Client: My target is a VapC family toxin from a type II toxin-antitoxin system: MNDLVLSAATAWEIAIKHANGQLELPDHPEAYVALRMGLDDLDPLPIELSHALRAGTLPPIHRDPFDRLLVAQSQLEELPILTPDPNIARYRVSVIW

My starting antibody Fv is: VH: QVQLVQSGAEVKKPGSSVKVSCKASGGSSSFPGLSWVRQAPGQGLEWMGWIMRIFGMTNYAQKFQGRVIITADESSNTAYMELNSLKSEDTAVYYCAKGEIKGRVVIGLGVPHNFTIWGQGTMVTVSS VL: DIVLTQTPLSLPVSLGDQASISCRSSQSFLDSDGISFVHWYLQKPGQSPKLLIYKVSERASGVPDRFSGSGSGTDFTLKISRVEAEDLGVYFCSQANEDGRITFGAGTKLELK

Backbone model:
Amino acid sequence: MNDLVLSAATAWEIAIKHANGQLELPDHPEAYVALRMGLDDLDPLPIELSHALRAGTLPPIHRDPFDRLLVAQSQLEELPILTPDPNIARYRVSVIW
Amino acid sequence: QVQLVQSGAEVKKPGSSVKVSCKASGGSSSFPGLSWVRQAPGQGLEWMGWIMRIFGMTNYAQKFQGRVIITADESSNTAYMELNSLKSEDTAVYYCAKGEIKGRVVIGLGVPHNFTIWGQGTMVTVSS
Amino acid sequence: DIVLTQTPLSLPVSLGDQASISCRSSQSFLDSDGISFVHWYLQKPGQSPKLLIYKVSERASGVPDRFSGSGSGTDFTLKISRVEAEDLGVYFCSQANEDGRITFGAGTKLELK
Repeated sequence: MNDLVLSAATAWEIAIKHANGQLELPDHPEAYVALRMGLDDLDPLPIELSHALRAGTLPPIHRDPFDRLLVAQSQLEELPILTPDPNIARYRVSVIW
Repeated sequence: QVQLVQSGAEVKKPGSSVKVSCKASGGSSSFPGLSWVRQAPGQGLEWMGWIMRIFGMTNYAQKFQGRVIITADESSNTAYMELNSLKSEDTAVYYCAKGEIKGRVVIGLGVPHNFTIWGQGTMVTVSS
Repeated sequence: DIVLTQTPLSLPVSLGDQASISCRSSQSFLDSDGISFVHWYLQKPGQSPKLLIYKVSERASGVPDRFSGSGSGTDFTLKISRVEAEDLGVYFCSQANEDGRITFGAGTKLELK
């Protein structure tokens, strides 16, 4: 069990930012993210049905679906989130920044 | 115990560039990355930027945008800060600093700024 | 970028005094329900800064309980209940905006009268 957890929601956001030209990567996101997960000992956190359903029922404080999934995962998995976003902090989650 | 060890002092002429290194050593180093902070003699702290080394993602203070380049070499566990077009007001001690993450955490995109670990500082003097 | 204004810039004290240092943000990026990412550092002469307080009120490891932080919105305070000689130095506050950009206050020098 590793200290750093990469959510599938964050991986999805990385892929979108790369496709939009907002994030340069040395390789396609599928290959590069997998490489970094091995090199940096990141544990994957898949999006489960319960995460998606919780995200859909969160108060409408923050509308970004990636962030709502992170909040839902944090609540259900009891994991803190490393984020600068004060809107995420408005939910019942532990935030590190 | 993690330590950040920086390269030695440098004396530079106006218009030149400087590249300061910061090597993490000792103990287990947690992601996510690190920041560079400078301090002119007798002055306060000034954040320059950070790098999230996993994805090579950087964020720079507006004052330094276009002059600063922060990079990392994963093979040597070393980060670098390069400051171009040096001016006399760039004379300062340059620090690298990082936050510490304890326990399991879900990472977003960015680095923490609760800097628990600091390098020893690198004096850069810009004089004609 | 956020501007952090520290007051006073110099705080002369006697040992054993209570000291109070203010940090005011030019903007609040926090809603009424959110957590402030305001941190406090102490820098002694010839040393790197050391983290004292994070997230407004949480003491860093090894920091004595005579240090406390408080505040919300745009106004934040660091208090030292009984100043000791090892507390002398320059105190800095810091804050990050939503984009992860960080700023520091100008510093408050805690020094003997």

How does it sit?

Consultant: Numbering each chain sequentially, heavy-chain CDR-H3 residues 105–108 pair backbones with target D3, V5, P80 and L82. CDR-H2 meets target helices, while the light chain lies near target W97. All structures and binding effects here come from computation, not measurement.

Client: Do heavy-chain V106→I and G110→F weaken the interaction?

Consultant: No, it is predicted to tighten. The longer I106 keeps valine's contacts and adds target L45, Q73 and S74. F110 rests against target P84 and W97, where glycine offered little. Either may help by filling space, and both carry forward.

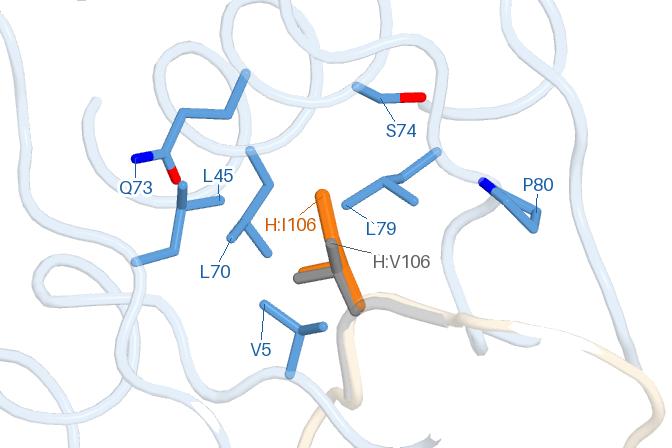
Heavy-chain V106→I near target L45, Q73 and S74, with the old side chain gray, the new orange and target residues blue. Each close-up shows one of several predicted models, with close polar atoms joined by dashes; only those that persist from model to model count as bonds in the text.

Client: How would you classify heavy-chain R53→Y, G103→N and I106→V?

Consultant: Strongly affinity-reducing, by prediction. Y53 gains a backbone hydrogen bond to target R36, and position 103 still only grazes target D3. Valine surrenders isoleucine's extra reach, a plausible contributor.

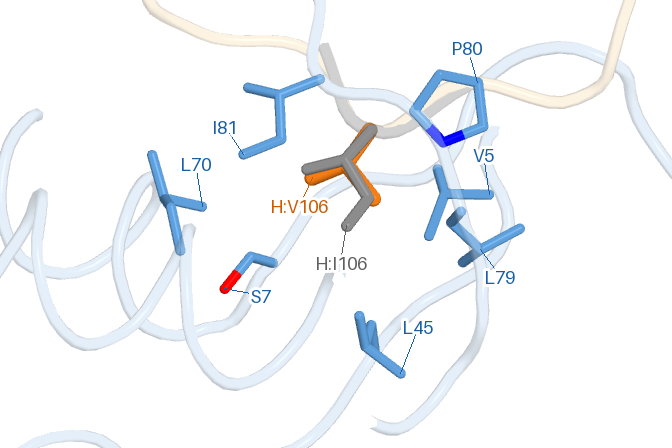
Heavy-chain I106→V near target V5, L45 and L79.

Client: Does heavy-chain F110→I with light-chain S36→P retain, exceed or fall short of the running best's binding?

Consultant: It is predicted to fall short. I110 keeps target W97 but trades P84 for L82, so a ring may fit better. Light-chain position 36 makes no lasting contact either way.

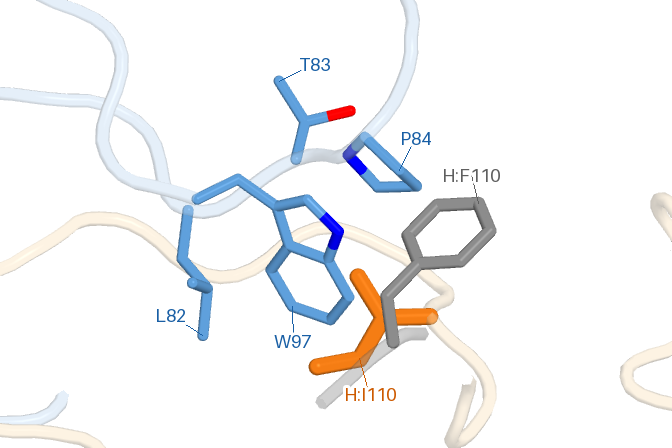
Heavy-chain F110→I near target L82, P84 and W97.

Client: Could heavy-chain F31→M and V111→Y cost some grip?

Consultant: Yes, the modelled grip loosens. Methionine loses phenylalanine's hydrophobic contact with target L4, while Y111, like valine, only brushes target W97, apparently offering no compensation.

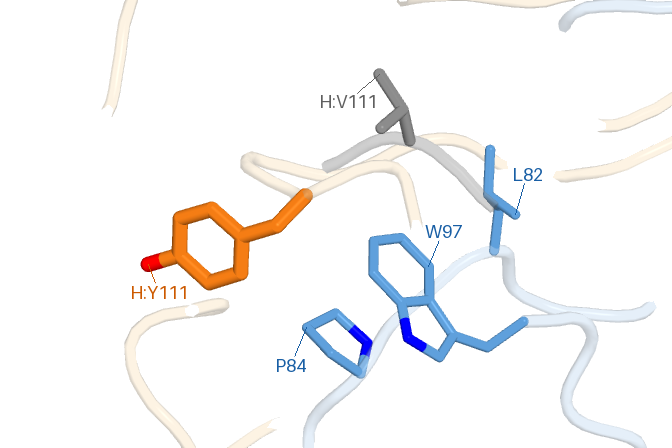
Heavy-chain V111→Y near target W97.

Client: Does heavy-chain F31→Y with light-chain D31→Y and G100→N weaken the interaction?

Consultant: Yes, predicted binding weakens. Heavy-chain Y31 adds target L82 to L4, light-chain N100 settles against target W97, and light-chain position 31 stays disengaged. These contacts don't explain the decline, though light-chain K55 loses its hydrogen bond to target V95.

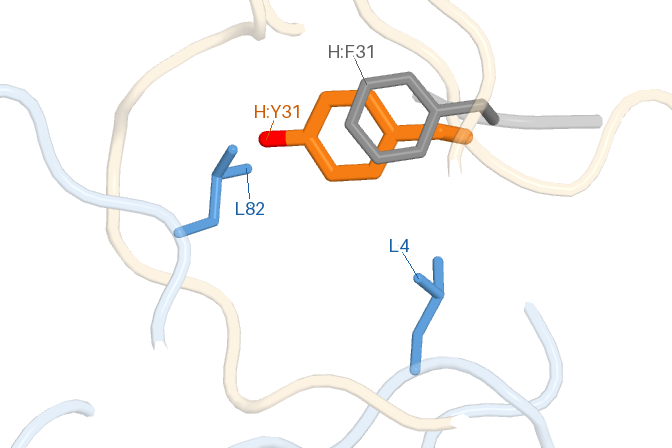
Heavy-chain F31→Y near target L4 and L82.

Client: How would you classify heavy-chain G108→D with light-chain A96→Y?

Consultant: Sharply affinity-reducing, as computed. Aspartate loses glycine's backbone bond to target L82 and approaches the acidic target residues E13 and D67. Repulsion probably outweighs light-chain Y96's added contact with target P84.

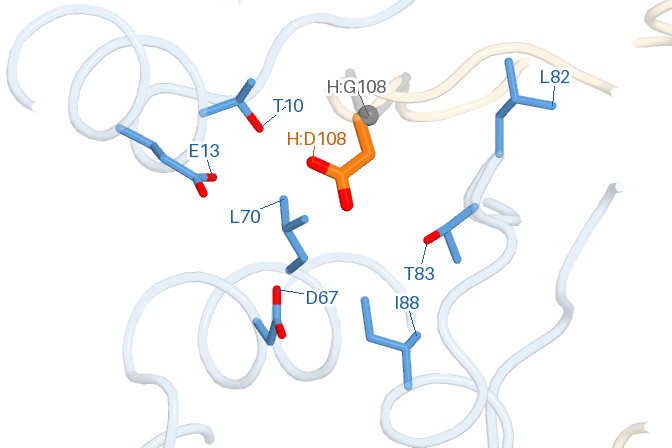
Heavy-chain G108→D near target E13, D67 and L82.

Client: How does the design with heavy-chain I106→P and L109→I compare with the running best?

Consultant: Its predicted binding falls far short. Previously, I106 paired with target P80 and L82, and L109 touched target T10, I14 and K17. This design cannot be placed reliably, but proline lacks a backbone NH and could break that pairing.

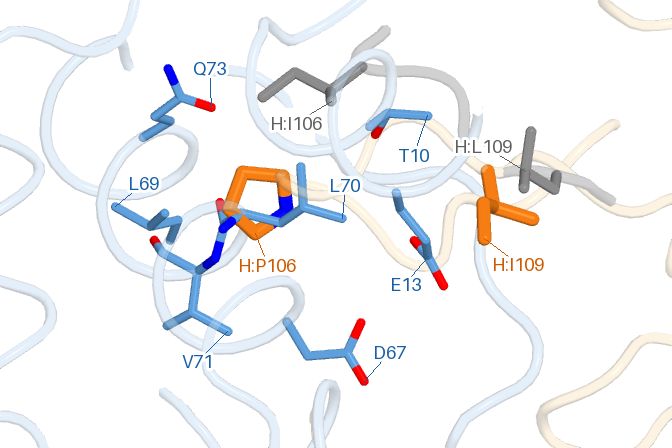
Heavy-chain I106→P and L109→I, laid onto the earlier design's pose, near target T10, L70 and Q73.

Client: Could heavy-chain S30→R and M57→I with light-chain A96→G cost some grip?

Consultant: No, the predicted grip tightens. Serine had no stable partner, whereas R30 reaches target D40 and forms a salt bridge with D41. I57 keeps target L23, and light-chain G96 largely releases target W97. Complementary charge may explain the gain, though no mutation is isolated. All three carry forward.

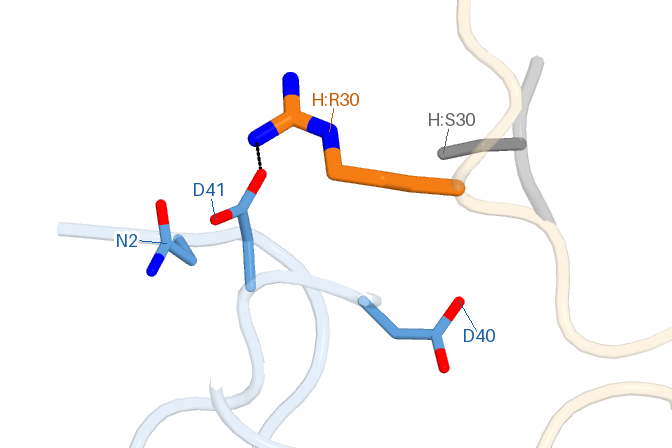
Heavy-chain S30→R near target D40 and D41.

Client: Do heavy-chain R30→L and I107→V weaken the interaction?

Consultant: Yes, greatly, in the prediction. Uncharged leucine forfeits the salt bridge to target D41, and the shorter V107 keeps target L4 and L6 but misses L42. Both losses may matter.

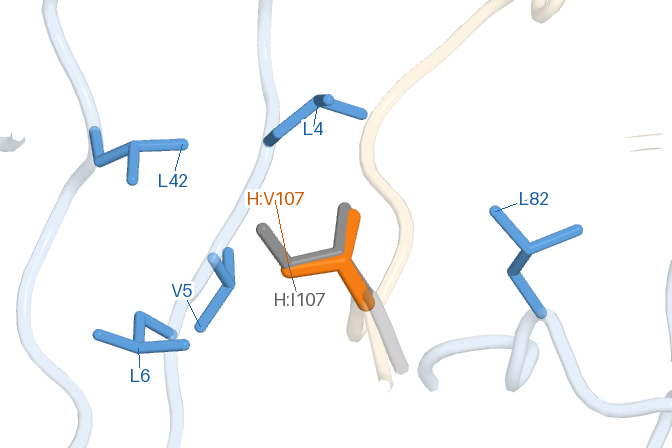
Heavy-chain I107→V near target L4, L6 and L42.

Client: How would you classify heavy-chain R104→K, I106→S and V111→N?

Consultant: Strongly affinity-reducing, by prediction. R104 bridged to target D43, I106 lay among largely hydrophobic target residues, and V111 made little contact. The new placement is too uncertain to describe, but small, polar serine seems a poor substitute for isoleucine.

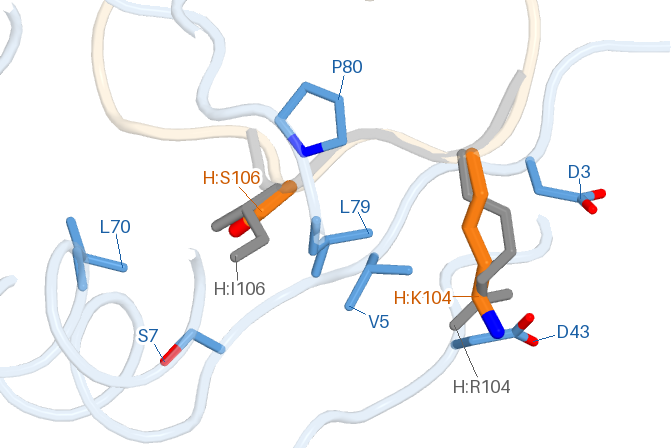
Heavy-chain I106→S and R104→K near target V5, D43 and L79.

Client: Does the design with heavy-chain G108→T and H113→S match, exceed or trail the running best?

Consultant: It exceeds it in predicted binding. T108 hydrogen-bonds to target L82's backbone, as glycine did. S113 stays against target W97 and now bonds to its backbone. Small, neutral hydroxyl side chains may suit these spots, although neither earns credit alone. Both carry forward.

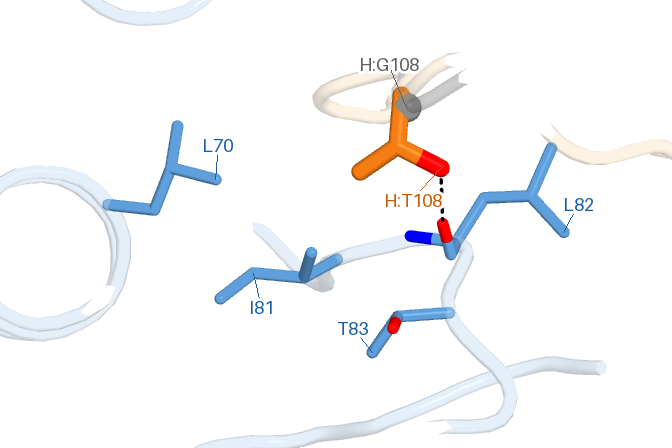
Heavy-chain G108→T near target L82 and T83.

Client: Could heavy-chain I54→V, F55→P and T108→V cost some grip?

Consultant: Yes, the modelled grip loosens greatly. V54 loses a backbone bond to target R36. P55 exchanges target L6, V33 and R36 for L23, L25 and Y32. V108 touches target T83 but loses the bond to L82, plausibly because it lacks threonine's hydroxyl.

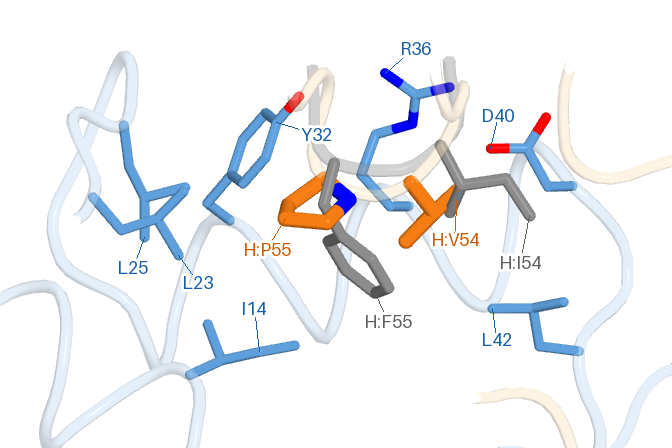
Heavy-chain F55→P and I54→V near target I14, Y32 and R36.

Client: Does heavy-chain S113→D with light-chain G100→P weaken the interaction?

Consultant: Yes, it is expected to weaken. D113 loses serine's hydrogen bond and packing with target W97, perhaps because charged aspartate cannot donate that bond. Light-chain P100 loses glycine's faint contacts with target P84 and W97.

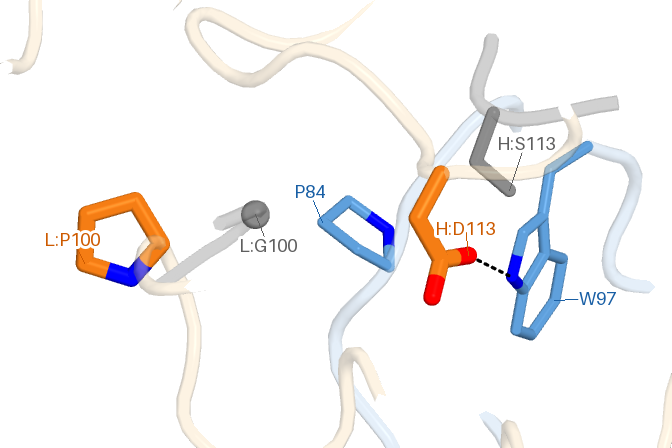
Heavy-chain S113→D and light-chain G100→P near target P84 and W97.

Client: How would you classify heavy-chain R30→S and P112→G with light-chain G100→P?

Consultant: Markedly affinity-reducing, as modelled. S30 touches target L4 but gives up salt bridges to D3 and D41. G112 nearly leaves target L82 and may make the loop floppier, while light-chain P100 again finds no partner.

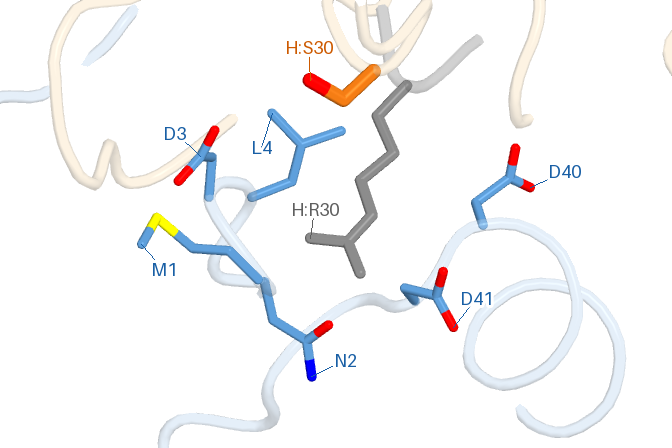
Heavy-chain R30→S near target D3, L4 and D41.

Client: Where does heavy-chain R53→E with light-chain F37→K stand against the running best?

Consultant: Its computed binding falls short. E53 removes a like-charge encounter with target R36, but also a salt bridge to D40. Light-chain K37 keeps target W97 while losing V95 and I96, a hydrophobic patch that probably prefers phenylalanine.

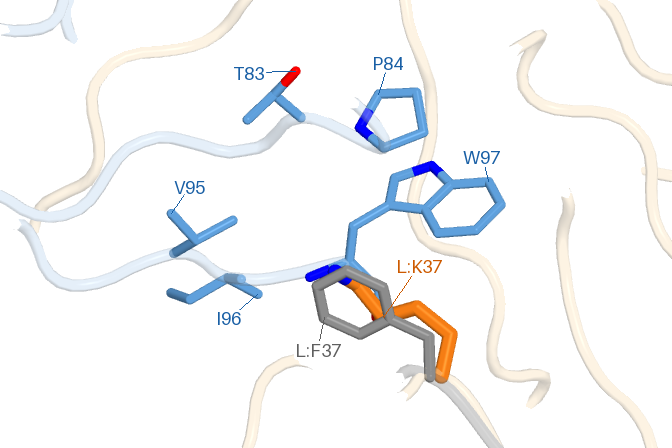
Light-chain F37→K near target V95, I96 and W97.

Client: Could heavy-chain R104→S and V105→I cost some grip?

Consultant: Yes, the predicted grip loosens. S104 bonds to target D3's backbone but loses arginine's salt bridges to D3 and D43. I105 keeps its backbone pairing and adds target I81 and L82, apparently too little to compensate.

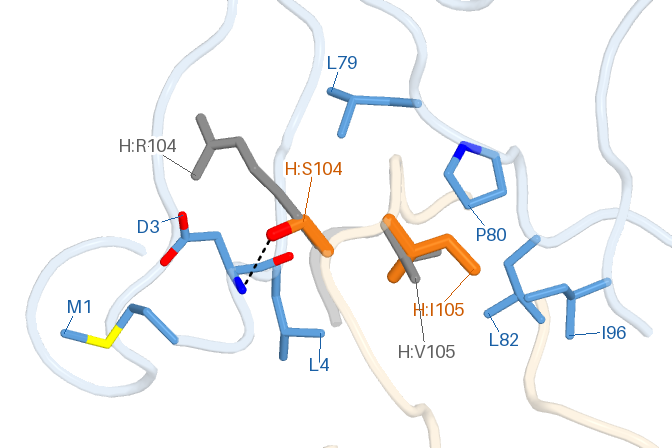
Heavy-chain V105→I and R104→S near target D3, L82 and I96.

Client: Do heavy-chain S28→I and F55→L weaken the interaction?

Consultant: Yes, predicted binding drops steeply. Position 28 loses only a glancing contact with target N2. L55 keeps target I14 and gains Y32 but loses L6, V33 and R36, suggesting that leucine cannot fill the ring's space.

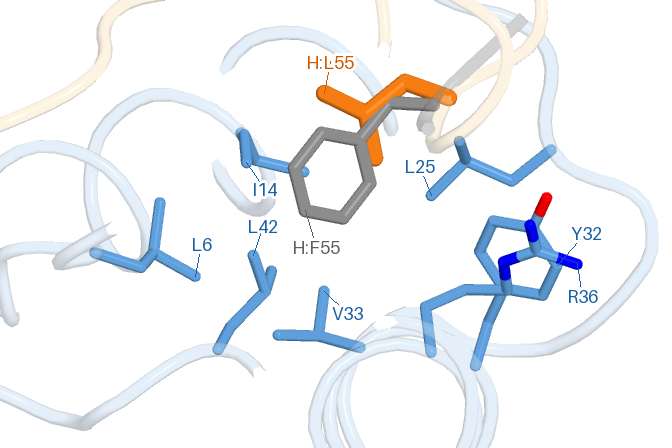
Heavy-chain F55→L near target L6, I14 and V33.

Client: Which design is best overall?

Consultant: The one combining heavy-chain S30→R, M57→I, V106→I, G108→T, G110→F and H113→S with light-chain A96→G. It is predicted to bind far better than the start, with a confidently modelled interface.

Its sequence is: VH: QVQLVQSGAEVKKPGSSVKVSCKASGGSSRFPGLSWVRQAPGQGLEWMGWIMRIFGITNYAQKFQGRVIITADESSNTAYMELNSLKSEDTAVYYCAKGEIKGRVIITLFVPSNFTIWGQGTMVTVSS VL: DIVLTQTPLSLPVSLGDQASISCRSSQSFLDSDGISFVHWYLQKPGQSPKLLIYKVSERASGVPDRFSGSGSGTDFTLKISRVEAEDLGVYFCSQGNEDGRITFGAGTKLELK

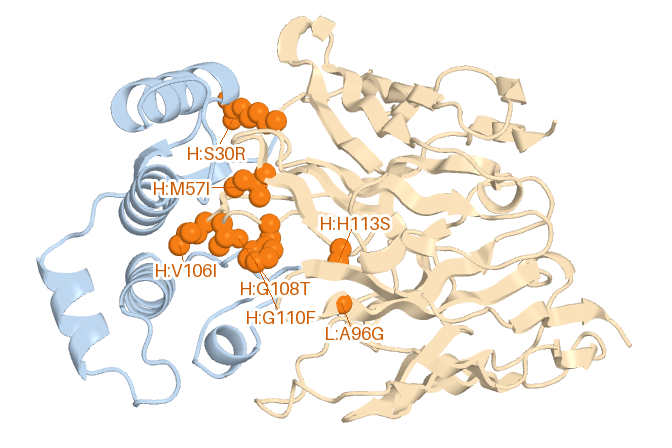
The final complex, with the target pale blue, the binder pale orange and side chains differing from the start as orange spheres.

Client: What does this target want from a binder?

Consultant: The predictions favor a CDR-H3 that pairs backbones with the target through heavy-chain positions 105–107, with isoleucines at 106 and 107 filling hydrophobic space. They favor arginines at heavy-chain 30 and 104, facing acidic target D3, D41 and D43, and small hydrogen-bond donors at heavy-chain 108 and 113. Phenylalanine appears to suit heavy-chain 55 against the target's helices, heavy-chain 110 against target P84, and light-chain 37 against target V95–W97.

They argue against proline or serine at heavy-chain 106, aspartate at heavy-chain 108 or 113, and removing those arginines or rings. Because the mutations come in groups, each single-position preference remains an inference.